Recognition of a helical surface on FliS by a minibinder

An arginine stood at the edge of the site, between a cluster of glutamates and a strip of leucines. This helical surface belonged to the flagellar export chaperone FliS from Myxococcota, the target of a 65-residue minibinder. All structures and outcomes described here came from structure prediction, and binding was never measured.

Target sequence: MSFAALQYQTARVETASPVQLVVDLYRGAIRFMRQASAFQEAGDTANRGRVLGRAHAIVSELQATLDHDHAPELCEELDRLYDFVLYQITESNIRADASLLQPAIEVMGTLEDAWTQLAGRG

Starting binder: DEAEIVLKAFVKAFLKMAGPEDREEIERRAEEFLEEHNGNPTMDEVLDFLRELFDWVMEQKRKRQ

Folding the sequences together gives this model.
């Protein structure tokens, strides 16, 4: 089990690669945020809100499933980054300002890349 | 090493969070941290540094509101 897999509550998933599940969630959240930007450019407020809600739910789940017992200080720092991302998603919706999503997309992409690098070290 | 991967990832994330005025200071602090630890900090040292750096970044964002 890689170091990265110890950061989540893997007891819920007995057979899957925990890091790949995390990476898939990251990609989903990023995709929904990008879709929200496109819906805003199209003036489609209803669908923008829908995909932002989905992105928010994914990041909330990543945050909620952190296994603080295994790496409490790392999980604390991840928790704070997830708070930032969640704040950007909420504010982009309230203010109808998709530019607030770009830093959140980039943070998530940076973390996704780090998980991939950690998984490749075995 | 895992500590270096974590350090790089979080510093890159902080750079994406920060305003343009603060990016040079973030880079300066990260470079100074590496020098102080001979390029080989422990994970505990990295996480302590990242906590302090995150606090500073968020304080700068608050001041610029």
């Amino acid at each position: 089990m890689s170091f990265a897999a110890l950061q989540y509550q893997t007891a819920r998933v007995e057979t899957a690669s925990p890091v790949q599940l995390v990476v898939d969630l990251y990609r989903g959240a990023i995709r929904f945020m990008r879709q929200a930007s496109a819906f805003q450019e199209a003036g489609d407020t209803a669908n923008r809100g829908r995909v932002l809600g989905r992105a928010h739910a994914i990041v909330s789940e990543l945050q909620a499933t952190l296994d603080h017992d295994h790496a409490p200080e790392l999980c604390e720092e991840l928790d704070r980054l997830y708070d930032f991302v969640l704040y950007q998603i909420t504010e982009s919706n309230i203010r109808a300002d998709a530019s607030l999503l770009q830093p959140a997309i980039e943070v998530m992409g940076t973390l996704e890349d780090a998980w991939t690098q950690l998984a490749g070290r075995g | 090493d895992e500590a270096e991967i974590v350090l790089k990832a979080f510093v890159k994330a902080f750079l994406k969070m920060a305003g343009p005025e603060d990016r040079e200071e973030i880079e300066r602090r990260a470079e100074e941290f590496l020098e102080e630890h001979n390029g080989n900090p422990t994970m505990d040292e990295v996480l302590d540094f990242l906590r302090e750096l995150f606090d500073w970044v968020m304080e700068q964002k608050r001041k610029r509101q």

The binder met FliS through its first and third helices. Each candidate was made from the parent, the best design up to that point, and compared with it.

Ala9Phe + Arg51Gln gave a large predicted loss. In helix 1, Ala9 had grazed the target's Thr110 and Ala114, while in helix 3, Arg51 had formed a salt bridge with the target's Glu76. The candidate could not be placed reliably on FliS. Crowding by the ring or removal of the charge could have been responsible.

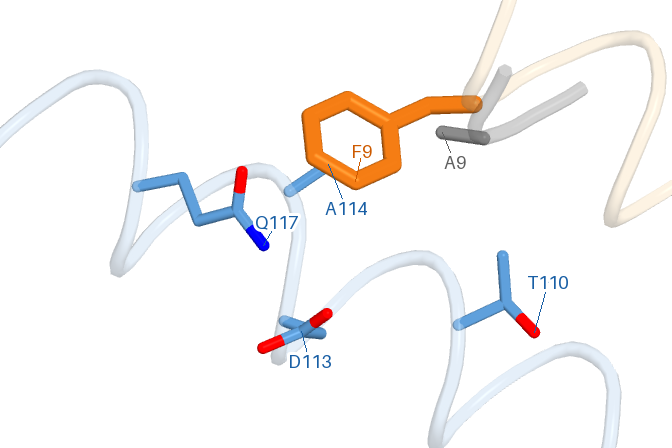
Ala9Phe near Thr110, Asp113, Ala114 and Gln117, with the old side chain gray, the new one orange and target residues blue. Throughout, dashed lines are the polar contacts of just the one model drawn; the text follows the consensus of the predictions, so the two can differ.

Ile5Phe + Met17Ile + Leu47Ile ranked better and became the parent. Phe5, in helix 1, kept Ile5's contacts with the target's Ala114, Gln117 and Leu118 but lost Arg121. Ile17 added the target's Val107 to the Phe84 contact made by methionine, and Ile47, in helix 3, lay against Glu73 and Leu74 as leucine had. The binder's Glu2, Lys12 and Ala13 each lost a contact. This candidate alone could not show which mutation had helped.

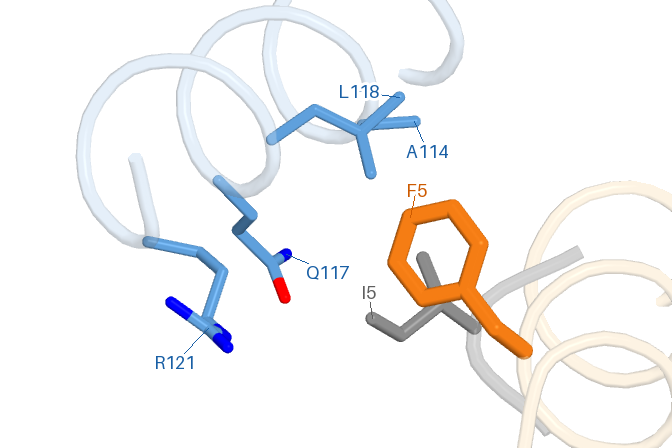
Ile5Phe beside the target's Ala114, Gln117, Leu118 and Arg121.

Asp55Lys was a far poorer predicted binder. Asp55, in helix 3, had formed a salt bridge with the target's Arg80, and with lysine there the complex became uncertain. The likely cause was that an attractive pair had been replaced by two positive charges.

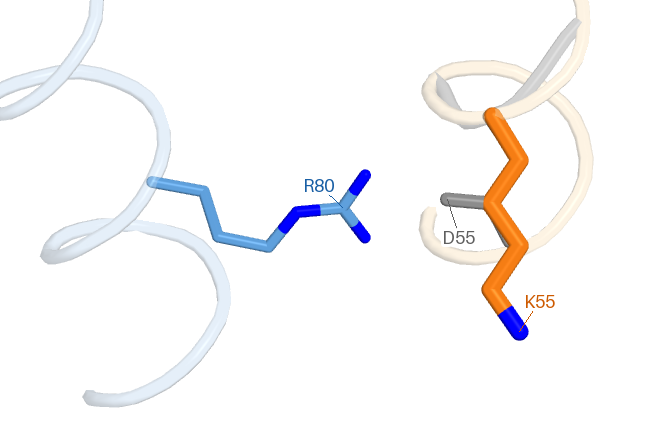
Asp55Lys near the target's Arg80, laid onto the parent's pose.

Phe5Ile ranked higher and was carried forward. The restored isoleucine reached the target's Arg121 again, and the binder's Glu2, Lys12 and Ala13 regained Leu118, Thr110 and Val107, respectively. Helix 1 apparently sat better with the smaller side chain in this background. The earlier gain therefore belonged to Met17Ile, Leu47Ile or both.

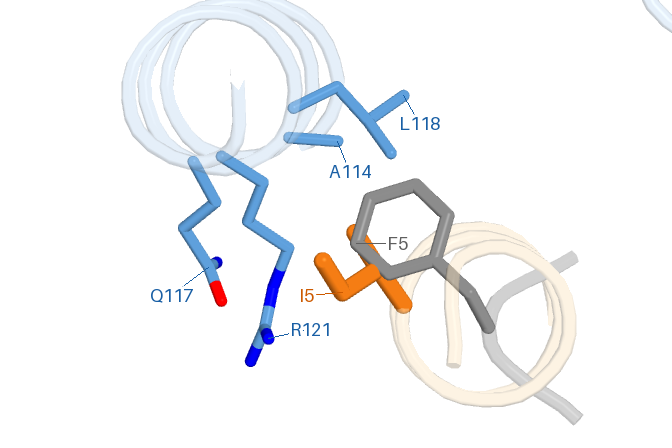
Phe5Ile beside the target's Ala114, Gln117, Leu118 and Arg121.

Leu50Tyr + Arg51Lys + Phe54Tyr, all in helix 3, ranked far worse. In the parent, Leu50 brushed the target's Glu77, Arg51 now rested against that glutamate, and Phe54 lay on Arg80 and Leu81. No dependable binding mode emerged. The tyrosines may have put bulk and hydroxyl groups where neither fitted, and lysine lacks arginine's flat guanidinium group, but these effects were not separated.

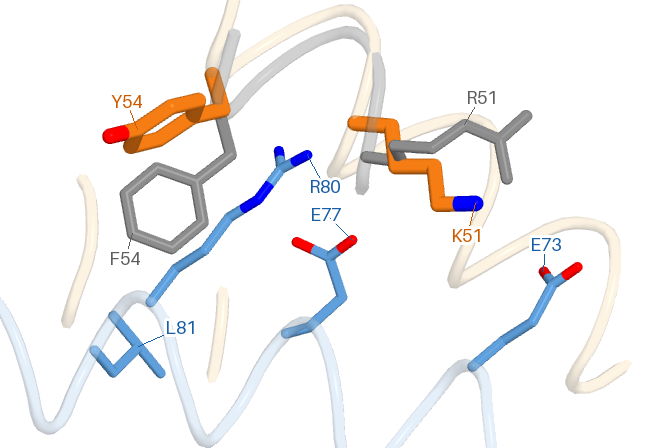
Phe54Tyr and Arg51Lys near the target's Glu73, Glu77, Arg80 and Leu81.

Ile47Gly was inferior by the score. Glycine scarcely reached the target's Glu73 and Leu74, which isoleucine had covered, and the binder's Phe10 also lost Leu74. New contacts from the binder's Glu2 and Val6 to the target's N-terminus did not compensate. The mutation probably left a hollow over Leu74, and glycine also tends to destabilize helices.

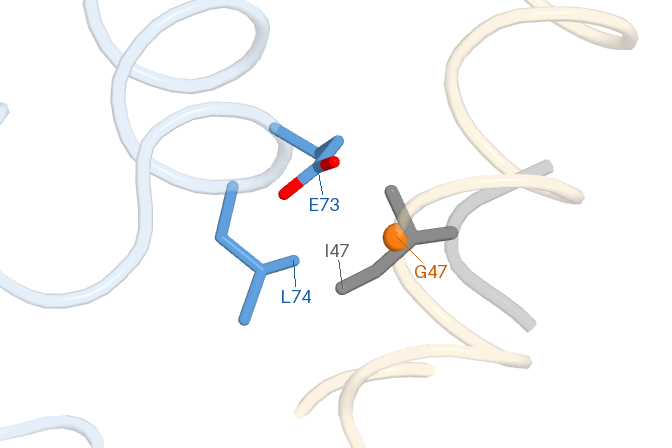
Ile47Gly beside the target's Glu73 and Leu74.

With Leu50Met + Asp55Pro came a large predicted loss. Leu50 had been only marginally in contact with the target's Glu77, whereas Asp55 had paired with Arg80. The candidate's position on FliS was unresolved. Proline, which removes the charge and interrupts helical hydrogen bonding, was the likelier culprit, although it was not tried alone.

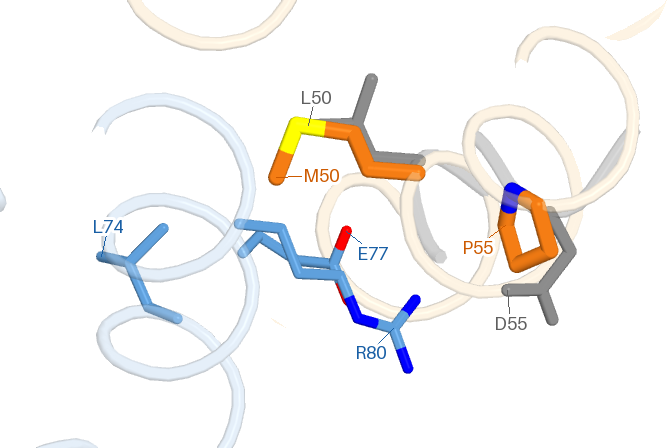
Leu50Met and Asp55Pro near the target's Leu74, Glu77 and Arg80.

Glu2Trp + Asp55Gln ranked much lower. Glu2, at the start of helix 1, had touched the target's Leu118, and no trustworthy complex was obtained to show where the tryptophan went. Glutamine can form hydrogen bonds but cannot supply a countercharge for the target's Arg80, which may have mattered as much as the added bulk.

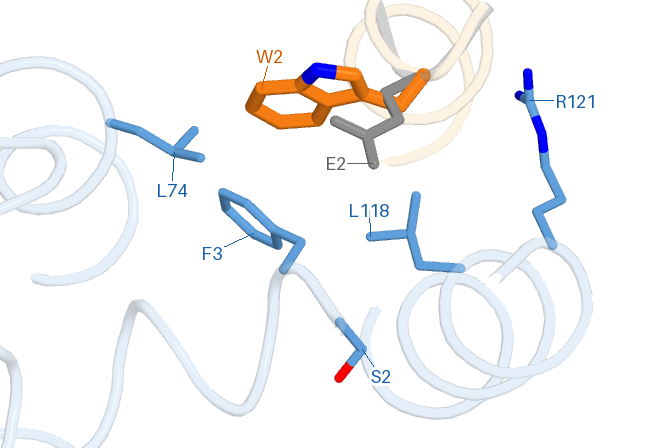
Glu2Trp near the target's Ser2, Phe3, Leu74, Leu118 and Arg121.

Ile5Phe + Ala9Val was superior by the score and became the parent. Val9 settled against the target's Ala114, which alanine had only skimmed, and this time Phe5 retained Arg121 along with Ala114, Gln117 and Leu118. The binder's Glu2 lost Leu118, and its Ala13 lost Val107. Since Phe5 with Ala9 had already ranked below the outgoing parent, valine made the difference. It plausibly filled a small gap one helical turn from the ring.

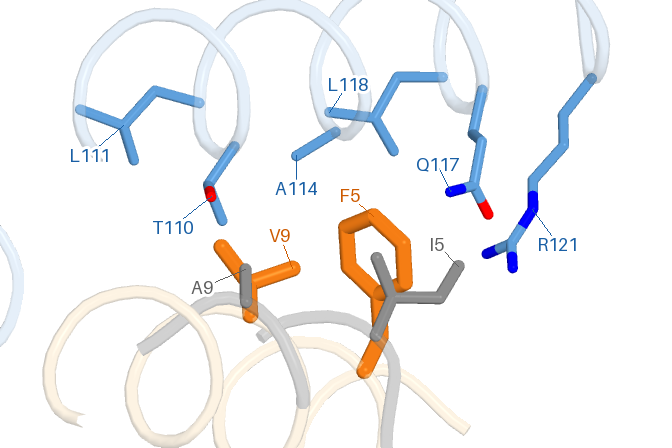
Ile5Phe and Ala9Val beside the target's Thr110, Leu111, Ala114, Gln117, Leu118 and Arg121.

Lys12Glu ranked about the same, and lysine was kept. Both side chains, projecting from helix 1, leaned on the target's Thr110. Indifference to charge reversal suggested a contact made through the carbon stem, with the tip left in solvent.

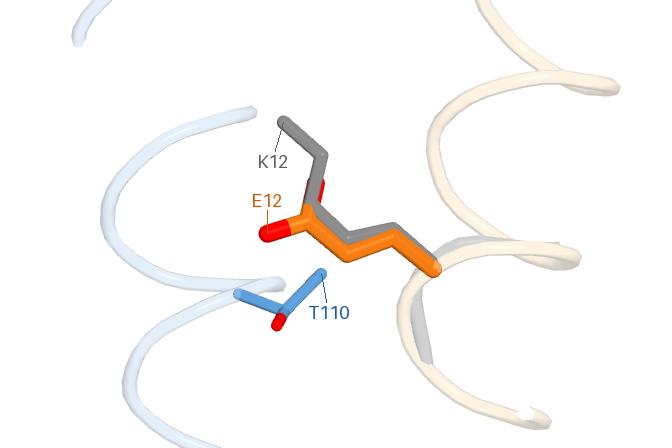
Lys12Glu beside the target's Thr110.

Phe10Ile + Phe54Leu was a much poorer predicted binder. From helix 1, Phe10 had spanned the target's Leu74, Glu77, Leu78 and Leu81, while Phe54 met Arg80 and Leu81 from helix 3. The candidate found no convincing placement. Both replacements were hydrophobic, which suggested that the size or flatness of at least one ring mattered.

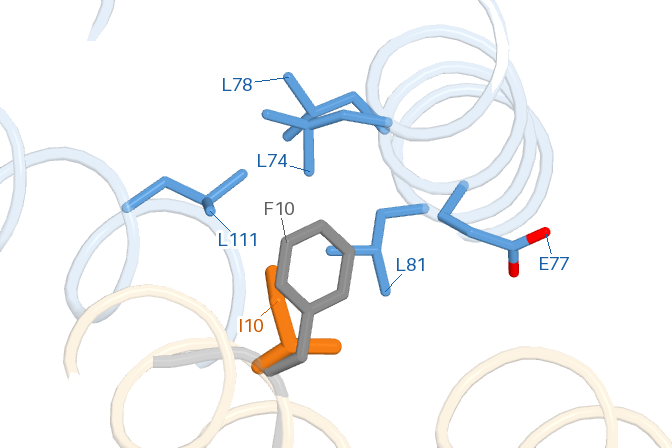
Phe10Ile near the target's Leu74, Glu77, Leu78, Leu81 and Leu111, laid onto the parent's pose.

Ile17Phe + Phe54Gln was far inferior by the score. Ile17 had fitted against the target's Phe84 and Val107, and the new complex was too uncertain to interpret. A ring may have been too large there, or the polar glutamine may have been a poor cover for the target's Leu81.

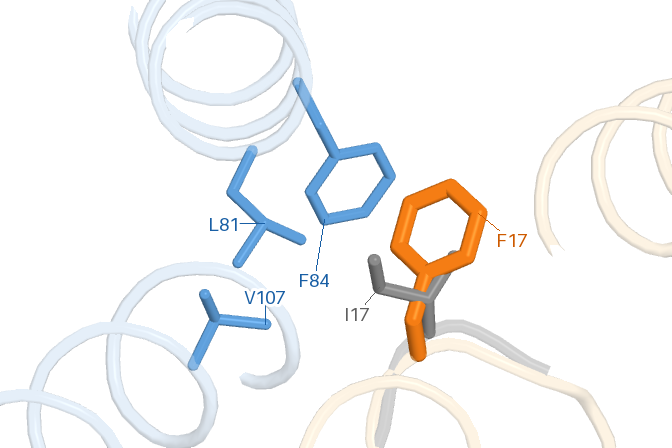
Ile17Phe near the target's Leu81, Phe84 and Val107, laid onto the parent's pose.

Phe10Val + Lys12Arg ranked far lower. No reliable arrangement replaced the parent's contacts from Phe10 to the target's leucines and from Lys12 to Thr110. Position 12 had tolerated a charge reversal, so suspicion fell mainly on valine, which is much too short to fill the space of a phenyl ring.

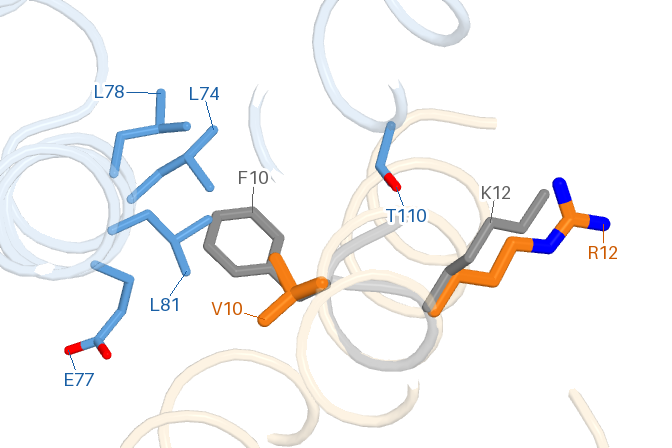
Phe10Val and Lys12Arg near the target's Leu74, Glu77, Leu78, Leu81 and Thr110, laid onto the parent's pose.

Ala13His + Asp55Gln brought a large predicted loss. Ala13, in helix 1, had sat against the target's Leu81, where a polar ring might not fit, and Asp55Gln again removed the partner of Arg80. With the binding mode left in doubt, neither mutation could be singled out.

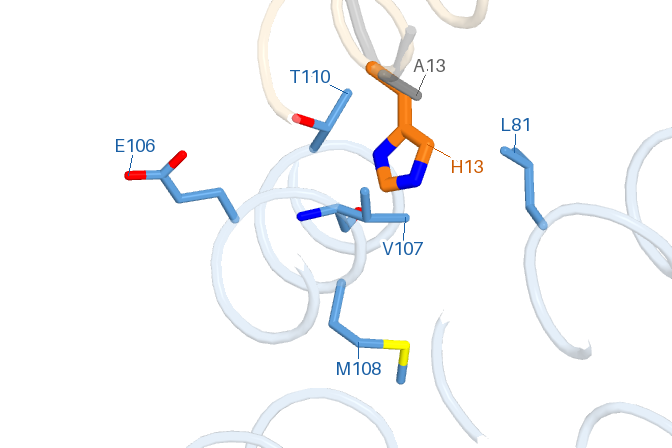
Ala13His near the target's Leu81, Glu106, Val107, Met108 and Thr110, laid onto the parent's pose.

Arg51Met ranked far worse. Methionine preserved the contact with the target's Glu77, but the binder's Phe54 lost Leu81. That small change hardly explained so large a drop. One possibility was that arginine's charge had offset the target's nearby Glu73, Glu76 and Glu77, particularly as the binder's own Asp44 and Asp48 lay close to Glu73.

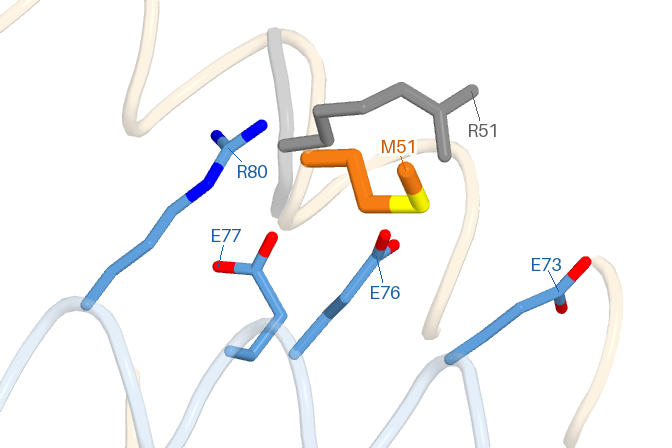
Arg51Met near the target's Glu73, Glu76, Glu77 and Arg80.

Phe10Ile, on its own, was a far poorer predicted binder. Isoleucine lost the target's Leu74, Glu77 and Leu78 and only brushed Leu81 and Leu111. Helix 3 changed as well: Leu50 moved against Glu77, Arg51 left it for a salt bridge with Glu76, and Phe54 lost Leu81. The ring thus appeared both to fill the leucine patch and to keep the other helix in position.

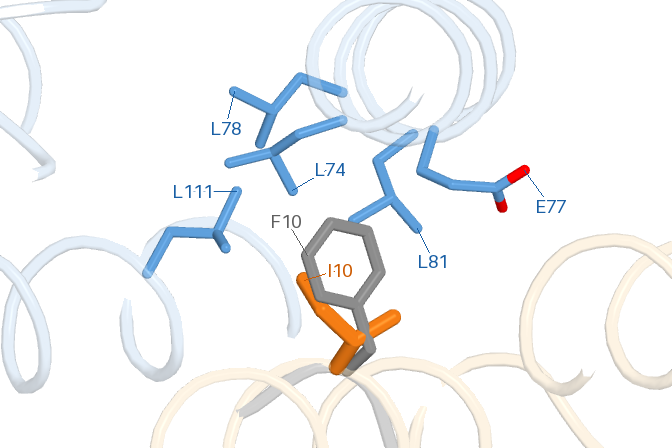
Phe10Ile beside the target's Leu74, Glu77, Leu78, Leu81 and Leu111.

The best design carried Ile5Phe + Ala9Val + Met17Ile + Leu47Ile. It ranked far better than the starting binder, and its interface was predicted with confidence.

Final binder: DEAEFVLKVFVKAFLKIAGPEDREEIERRAEEFLEEHNGNPTMDEVIDFLRELFDWVMEQKRKRQ

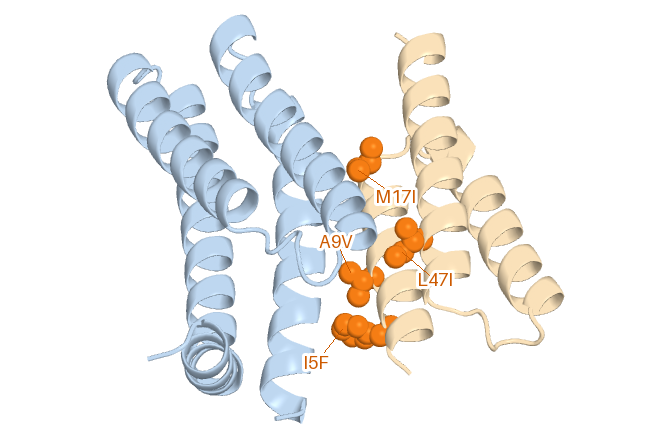
The final complex, with the target pale blue, the binder pale orange and the side chains that differ from the start as orange spheres.

The predictions favored a hydrophobic center built around the binder's Phe10, which covered the target's Leu74, Leu78 and Leu81, with Ala13, Phe14 and Phe54 also gathered around Leu81. Around this center they favored moderately sized nonpolar side chains: Ile17 against Phe84 and Val107, Ile47 against Leu74, and Val9 against Ala114. Phenylalanine at position 5 suited the patch around the target's Leu118 when Val9 accompanied it, whereas isoleucine did better alongside Ala9.

At the polar edge, the predictions favored Asp55 opposite the target's Arg80 and Arg51 beside its glutamates, while position 12 accepted either charge. They disfavored shrinking Phe10, stripping the side chain from position 47, making position 51 neutral and reversing the charge at 55. Replacing Phe54 or placing rings at 9, 13 or 17 also fared badly, but only in combination with other mutations, so those cautions were less certain.